The target is 2-phospho-L-lactate guanylyltransferase from Actinomycetota.

Target sequence: MSSGAGVVVPVRAFALGNARLAERLDAAERTDLARRFADRVVAAAGELPVVVVTSAPEVEAWAAELGVATIADPGSLDAAAADGRAHLAERGCVRAVIAHADLPFARTLEGVAGDRDEPVVTLVPCHREDGTPVLSVPVAVPFRFAYGPGSFLRHIAETDRLGLEVRVVRDPDLAFDVDVPADLEQLRVRDWS

Starting minibinder sequence: MSIIEKIYTKEELKELAEKLSPEEIKKFLRELVRYSIEAVKLFIRFVKKKYGEDFVDKQFKNY

Folding the sequences together gives this model.
Amino acid sequence: MSSGAGVVVPVRAFALGNARLAERLDAAERTDLARRFADRVVAAAGELPVVVVTSAPEVEAWAAELGVATIADPGSLDAAAADGRAHLAERGCVRAVIAHADLPFARTLEGVAGDRDEPVVTLVPCHREDGTPVLSVPVAVPFRFAYGPGSFLRHIAETDRLGLEVRVVRDPDLAFDVDVPADLEQLRVRDWS
Amino acid sequence: MSIIEKIYTKEELKELAEKLSPEEIKKFLRELVRYSIEAVKLFIRFVKKKYGEDFVDKQFKNY
């Protein structure tokens, strides 16, 4: 019996997906890096069904090469997570794992893909305890995604508002997102390629 | 007990939610979330009673 989970990966145009890195990297370098990060995140889904939320043609082409479904970007990360979850629900999933596309050290999402339709929301905070690079939620609960700076606390508050169990998973591999130039130093330190 | 940590009672959390300014609440929550998710949930409930249901959304948006 499958876990009943699917994975939502919102992916912006690769050239746009690391704008704060422009002081260190040119556009071609940022594009290549963004695609390679997204490759890692999709691979971390393993056997789970994946939907990529995007309207960028190059991202659609990339997803097609991987055999991964795409749906149109509704214009915000909150709406992308919601639309991706609805897409998975329509296809029989009972749980959605929303994962950011910029997680270079992602190895597996199995640790957050359990629990089926149990009333638990699992949150993986970023290494700064601020954002939510990975979130796992039942598809049938009226969860209000609230991404952006401070989202970890907002998602705790939303989970509590709904009376659902909050489970926090502190996973160093999933917690590391690339957002600012200082994060690039960790790629170099760990000889990432 | 082998770990030395500040443990907050329900009454202490209620008092802090009533006494602390919005900026102090933000700083306290960032510290608290590293130690006790249950305390964070309880404290947020007290803060919401004082400042409204959308306080966490509003205060952390202007980070």

All structures and effects described here came from comparing computer predictions, and none was measured.

## Variant 1: position 45

Following p.Arg45Glu, the binder was predicted to bind less tightly than the starting design, which remained the reference. Arg45, in binder helix 3, had formed a salt bridge with target Asp160. Glutamate still touched that aspartate but put like charges together, a likely reason for the loss. A new contact between binder Lys41 and target Val166 did not compensate.

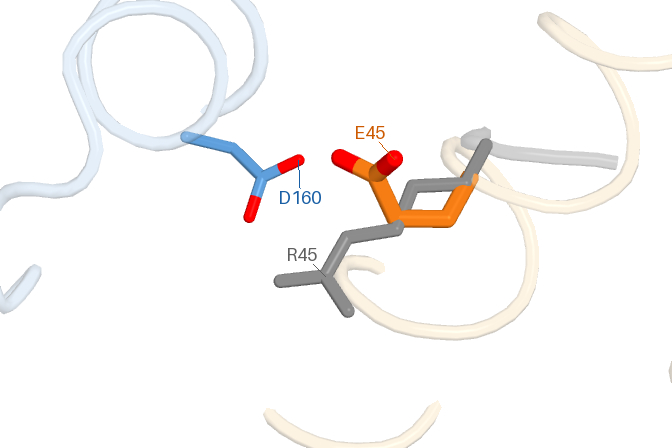
Close-up of p.Arg45Glu, with the old side chain in gray, the new one in orange and target Asp160 in blue. Here and below, any dashes link polar atoms that lie close in one sampled model; the text counts only contacts that most of the models share.

## Variant 2: positions 34 and 45

With p.Arg34Leu + p.Arg45Gln installed, the design was modelled as a far inferior binder. In the reference, Arg34 of binder helix 2 lay against target Glu129, while binder Arg45 paired with target Asp160. Both mutations removed positive charge beside an acidic residue, which may explain the drop. The variant could not be placed reliably on the target, so its contacts were unknown.

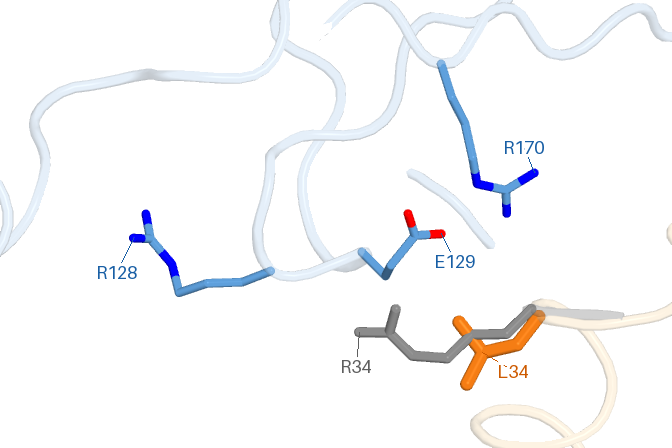
The p.Arg34Leu site, with target Arg128, Glu129 and Arg170.

## Variant 3: positions 34 and 45

The pair p.Arg34Lys + p.Arg45Ile seemed to hurt predicted binding badly, and again no trustworthy binding arrangement emerged. Lysine preserved the charge at binder position 34, whereas isoleucine could not form a salt bridge with target Asp160. That made position 45 the likelier culprit, although neither mutation was tested alone.

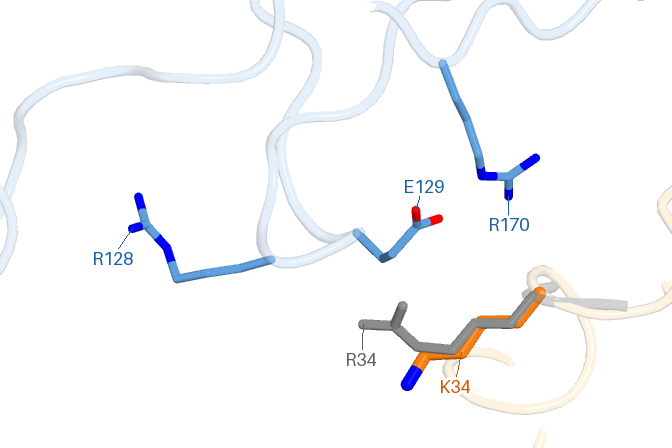
The p.Arg34Lys site, with target Arg128, Glu129 and Arg170.

## Variant 4: positions 37 and 45

Against the reference, p.Ile37Val + p.Arg45Lys was computed to be weaker. In binder helix 3, Val37 kept the isoleucine's contact with target Val168 and added target Ile156. Binder Lys45, however, had no lasting hold on the target, suggesting that positive charge without arginine's reach was insufficient. Elsewhere, binder Lys41 picked up target Val166, and binder Val56 lost target Arg154.

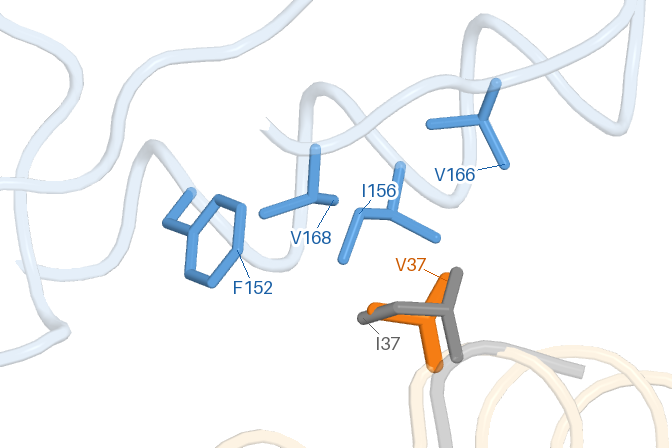
View of p.Ile37Val with target Phe152, Ile156, Val166 and Val168.

## Variant 5: position 7

Given p.Ile7Val, the variant was expected to roughly equal the reference in binding. Neither side chain at this binder loop position engaged the target consistently. The contact between binder Lys41 and target Val166 appeared again without evident benefit, and the starting design stayed the reference.

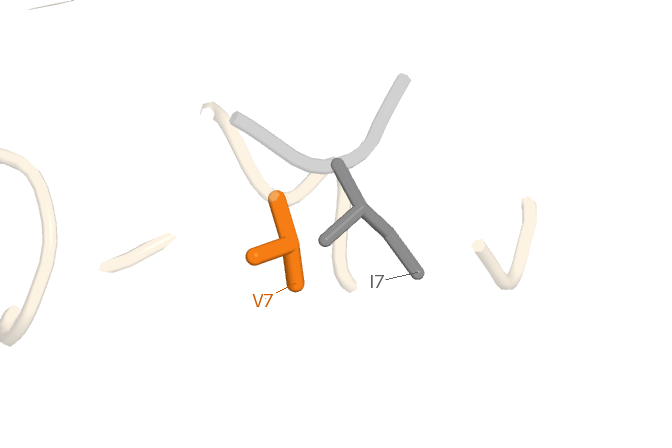
Close-up of p.Ile7Val, with no target residue near enough to draw.

## Variant 6: position 41

Following p.Lys41Arg, the binder was predicted to bind more tightly, and it became the new reference. Lys41, in binder helix 3, had simply rested against target Asp160. Arginine formed a salt bridge with that residue, packed against target Ile156 and Val166, and hydrogen-bonded to the target backbone at Thr159 and Leu164. Nearby, binder Ile37 gained packing on target Ile156, as did binder Arg45 on target Asp160.

Both lysine and arginine are positive, so the gain probably came from geometry. Arginine's flat guanidinium group donates hydrogen bonds in several directions, which suits a site offering a carboxylate and backbone carbonyls together.

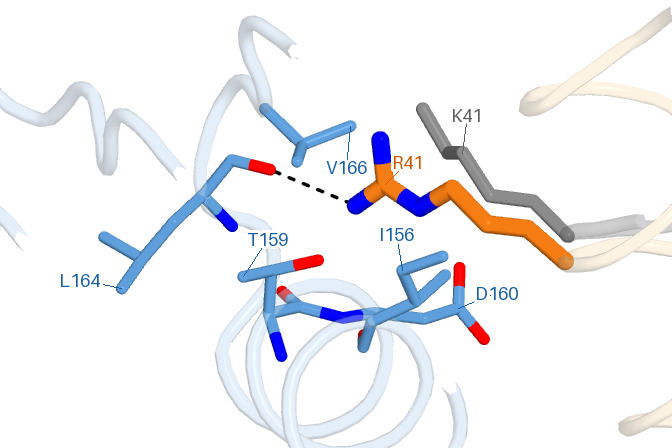
View of p.Lys41Arg with target Ile156, Thr159, Asp160, Leu164 and Val166.

## Variant 7: positions 37 and 57

With p.Ile37Leu + p.Asp57Trp installed, the prediction was for a much poorer binder. Binder Leu37 kept target Ile156 and Val168 and added Val166. In binder helix 4, Asp57 had only grazed target Arg154, whereas tryptophan lay against target Arg144 and Ala146.

Binder Lys48 newly engaged target Ala157 and Asp160, and binder Glu53 reached target Arg161. Meanwhile, binder Arg41 lost its backbone hydrogen bond to target Thr159 and its packing on target Asp160, and binder Val56 left target Arg154. The binder may have shifted, trading useful contacts for poorer ones, but neither mutation could be singled out.

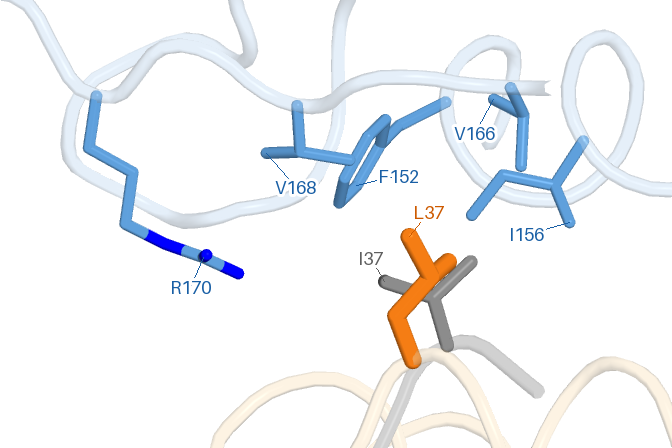
The p.Ile37Leu site, with target Phe152, Ile156, Val166, Val168 and Arg170.

## Variant 8: positions 44 and 61

The combination p.Ile44Asp + p.Lys61Ala appeared very damaging to modelled binding and gave no dependable placement. Ile44, in binder helix 3, had covered target Ala157, while Lys61, in binder helix 4, had sat against the similarly charged target Arg154. Removing that repulsion should have cost little. The more plausible problem was the aspartate, since burying a carboxylate against a methyl group sacrifices hydration without supplying a polar partner.

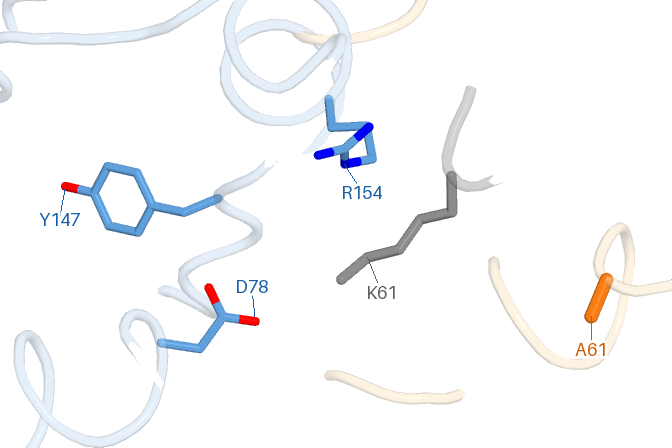
View of p.Lys61Ala with target Asp78, Tyr147 and Arg154, the variant overlaid on the earlier design's pose.

## Variant 9: positions 34 and 56

Compared with the reference, p.Arg34Lys + p.Val56Leu was predicted to be far stronger, and both mutations were carried forward. Binder Arg34 had by then only brushed target Glu129 and Arg170, and lysine brushed just the latter. In binder helix 4, Leu56 leaned on target Arg154 as valine had.

The clearer changes were elsewhere. Binder Asp57 gained a salt bridge with target Arg154, binder Phe60 reached target Pro149, and binder Arg41 added a hydrogen bond to target Thr159. The longer leucine may have seated helix 4 better, although its contribution was not separated from the lysine's.

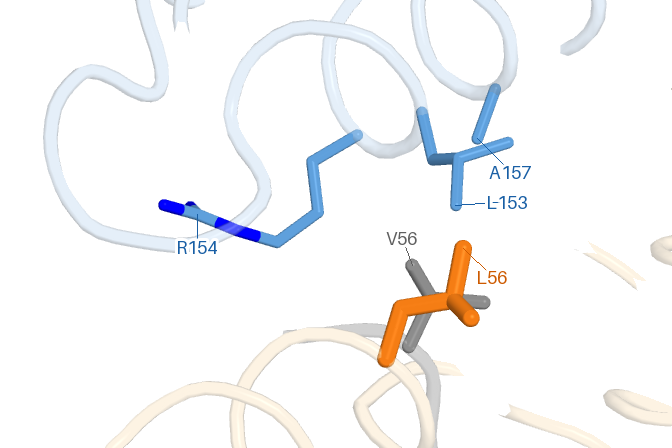
Close-up of p.Val56Leu with target Leu153, Arg154 and Ala157.

## Variant 10: position 21

Given p.Ser21Thr, the variant was expected to bind about as well as the reference. This binder loop residue made no persistent target contact as serine or threonine, so the extra methyl group apparently had nothing to act on. It was not kept.

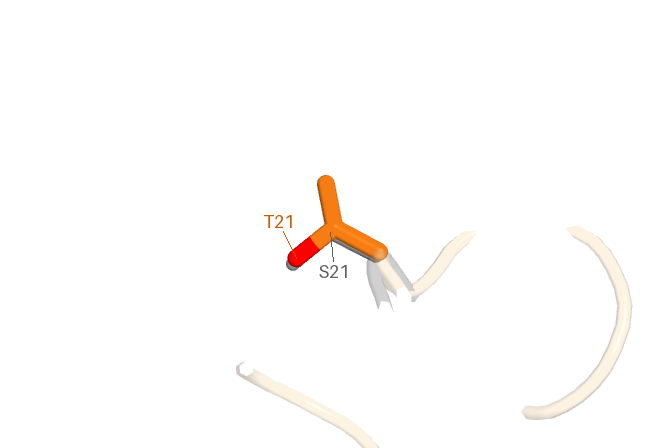
Close-up of p.Ser21Thr, with no target residue within drawing range.

## Variant 11: positions 41 and 45

Following p.Arg41His + p.Arg45Lys, predicted binding was far weaker, and the complex could not be modelled with confidence. Both binder arginines had formed salt bridges with target Asp160, and Arg41 had also hydrogen-bonded to target Thr159 and Leu164. Histidine is shorter and mostly neutral, and lysine at position 45 had failed to hold the aspartate in variant 4. Together they probably dismantled this polar network.

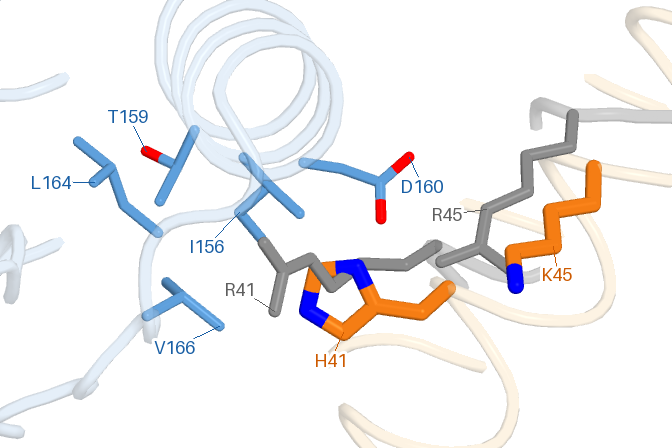
View of p.Arg41His + p.Arg45Lys with target Ile156, Thr159, Asp160, Leu164 and Val166.

## Variant 12: positions 59, 61 and 63

With p.Gln59Val + p.Lys61Ala + p.Tyr63Asp installed, the design was modelled as a superior binder and became the reference. Position 59, in binder helix 4, had no stable target contact before or after. Binder Ala61 removed a positive charge near target Arg154. At the binder's terminal loop, Asp63 touched target Pro149, which the tyrosine had met in the starting design but no longer held.

Relief of charge repulsion was a reasonable explanation, though the mutations were only assessed as a group. The presence of p.Lys61Ala here also strengthened the suspicion against p.Ile44Asp in variant 8.

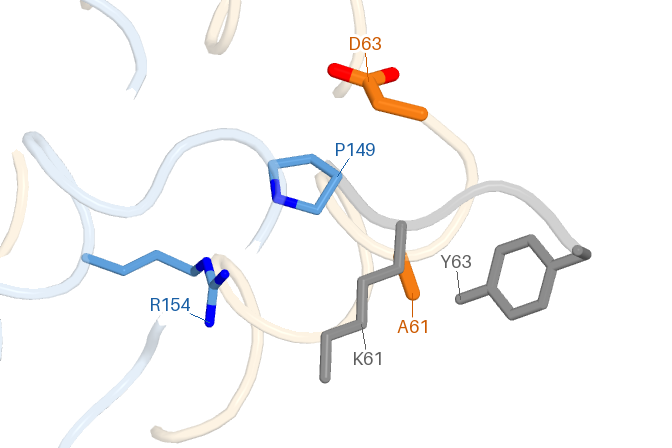
View of p.Lys61Ala + p.Tyr63Asp with target Pro149 and Arg154.

## Variant 13: position 34

The mutation p.Lys34Met seemed not to matter for predicted binding and was not retained. Binder Lys34 had made only glancing contact with target Arg170, and methionine settled against target Glu129 instead. Positive charge therefore looked dispensable here, which pointed further toward position 45 as the trouble in variants 2 and 3.

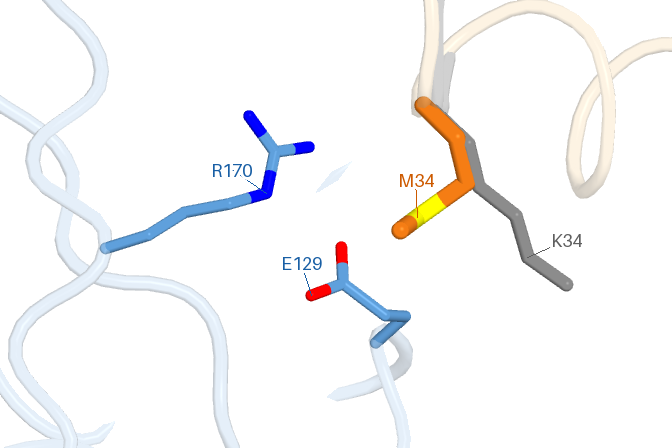
The p.Lys34Met site, with target Glu129 and Arg170.

## Variant 14: positions 33, 37 and 41

Set against the reference, p.Val33Ala + p.Ile37Phe + p.Arg41Met was computed to be much weaker. In binder helix 2, Ala33 kept the backbone hydrogen bond to target Arg170 but lost valine's packing on target Phe152 and Leu153. Binder Phe37 still met target Ile156 and Val168. Binder Met41 touched target Asp160 and Val166 but lost target Ile156, along with the salt bridge and hydrogen bonds.

New contacts from binder Val40 to target Ile156 and from binder Lys48 to the backbone of target Ala157 did not rescue it. Lost packing and lost polar bonds could both have contributed.

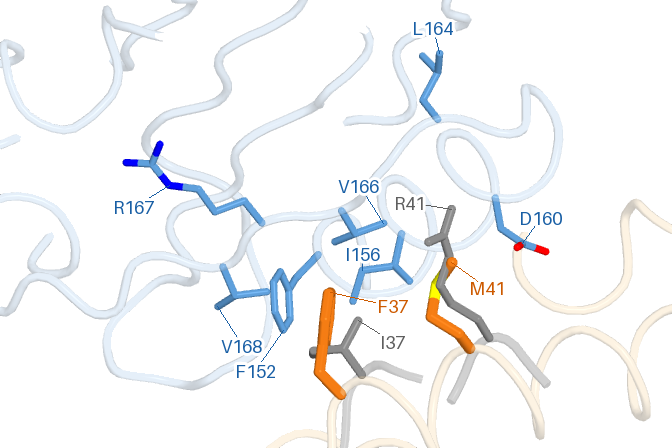
View of p.Ile37Phe + p.Arg41Met with target residues including Phe152, Ile156, Asp160, Val166 and Val168.

## Variant 15: position 42

Given p.Leu42Glu, the variant was expected to be about level with the reference, which stayed unchanged. Although next to Arg41 in binder helix 3, neither leucine nor glutamate held a target contact. Consecutive helical residues point about 100 degrees apart, which probably explains why the charge was tolerated.

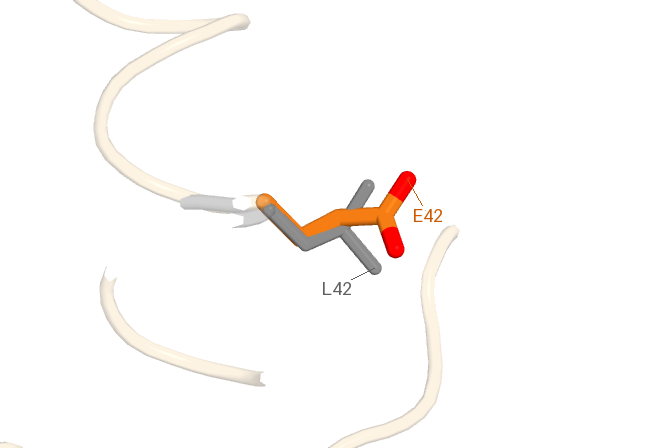
Close-up of p.Leu42Glu, with no target residue close enough to show.

## Variant 16: positions 30, 56 and 57

Following p.Arg30Met + p.Leu56Tyr + p.Asp57Tyr, the binder was predicted to bind far less tightly. In binder helix 2, Met30 gave up arginine's salt bridge with target Asp130 and only skimmed target Leu153. Binder Tyr56 kept target Arg154 and added Ala157, but binder Tyr57 lost the salt bridge to target Arg154 and found no steady replacement. Binder Phe60 also left target Pro149. Extra bulk and lost charge pairing may have unsettled helix 4, though the individual effects were unresolved.

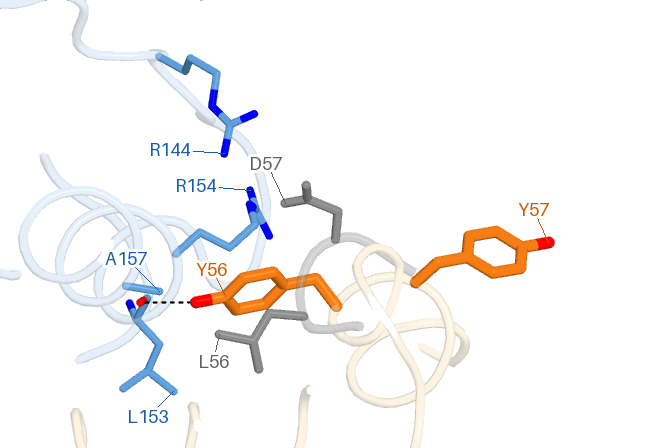
View of p.Leu56Tyr + p.Asp57Tyr with target Arg144, Leu153, Arg154 and Ala157.

## Variant 17: position 30

With p.Arg30Leu installed, the design was modelled as a roughly equivalent binder and was not adopted. Binder Leu30 exchanged the salt bridge with target Asp130 for packing on target Leu153. Packing was also lost between binder Arg45 and target Asp160, and between binder Phe60 and target Arg154. Either the bridge was worth little or the hydrophobic contact made up for it, so its loss alone seemed unlikely to explain variant 16.

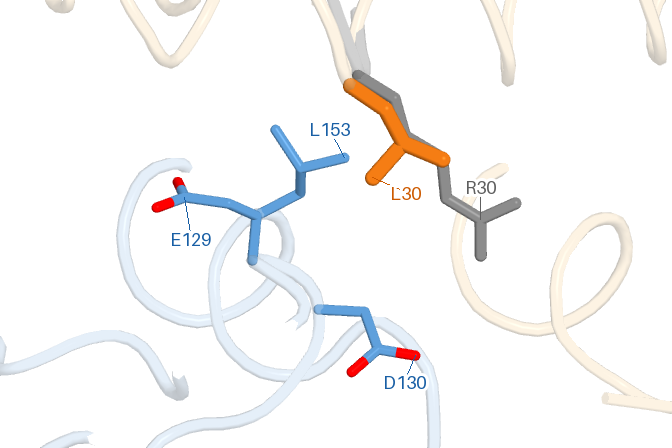
The p.Arg30Leu site, with target Glu129, Asp130 and Leu153.

## Variant 18: positions 40 and 56

The pair p.Val40Trp + p.Leu56Phe seemed to hurt computed binding severely. Val40, in binder helix 3, had scarcely reached target Leu153 and Ile156, whereas tryptophan pressed on both and on target Ala157 and Asp160. Binder Phe56 added target Leu153 and Ala157 to the existing Arg154 contact, and binder Ile37 gained target Val166.

Binder helix 2, however, lost Leu29's packing on target Leu153, Arg30's salt bridge with target Asp130 and Val33's backbone hydrogen bond to target Arg170. The large rings may have acted as wedges, adding local contact while lifting that helix away.

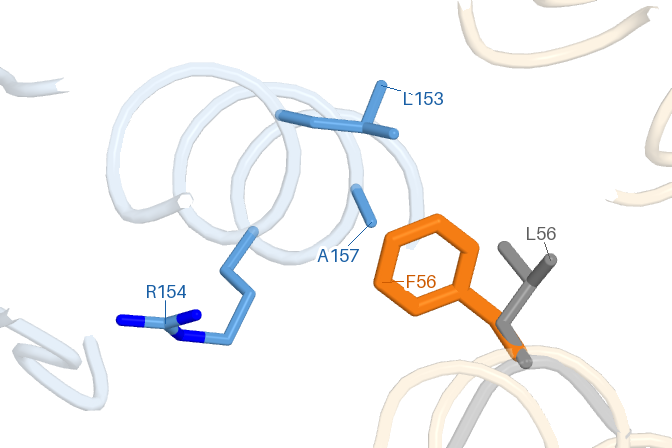
View of p.Leu56Phe with target Leu153, Arg154 and Ala157, the old binder overlaid on the new pose.

## The best design and what the predictions favored

The best design was variant 12, carrying p.Arg34Lys + p.Lys41Arg + p.Val56Leu + p.Gln59Val + p.Lys61Ala + p.Tyr63Asp. It was predicted to bind far better than the start, with a confidently modelled interface.

Final sequence: MSIIEKIYTKEELKELAEKLSPEEIKKFLRELVKYSIEAVRLFIRFVKKKYGEDFLDKVFAND

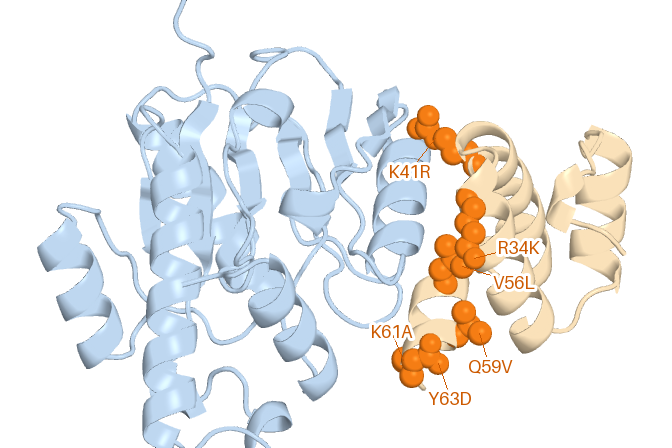
The whole final complex, with the target in pale blue, the binder in pale orange and side chains that differ from the start as orange spheres.

The predictions favored arginines at binder positions 41 and 45, both paired with target Asp160, with Arg41 also hydrogen-bonding to target Thr159 and Leu164. These preferences had the most direct support, since each position was tested by a single mutation. Alongside them, moderately sized aliphatic side chains carried the packing: binder Leu29 and Val33 around target Leu153, binder Ile37 on target Ile156 and Val168, and binder Ile44 on target Ala157.

Around target Arg154, the favored binder offered Leu56 and Phe60 for packing, Asp57 for a salt bridge and no positive charge at position 61, while Phe60 and Asp63 met target Pro149. The evidence here came from contacts and combined mutations, so it was less specific. Binder positions 7, 21, 30, 34 and 42 tolerated the single substitutions tried.

The predictions argued against replacing either key arginine and, more tentatively, against a charge at binder position 44, a smaller residue at 33, or aromatic bulk at 40, 56 and 57. Variants with those large rings gained local contacts but lost established ones elsewhere, and all were predicted to bind far worse.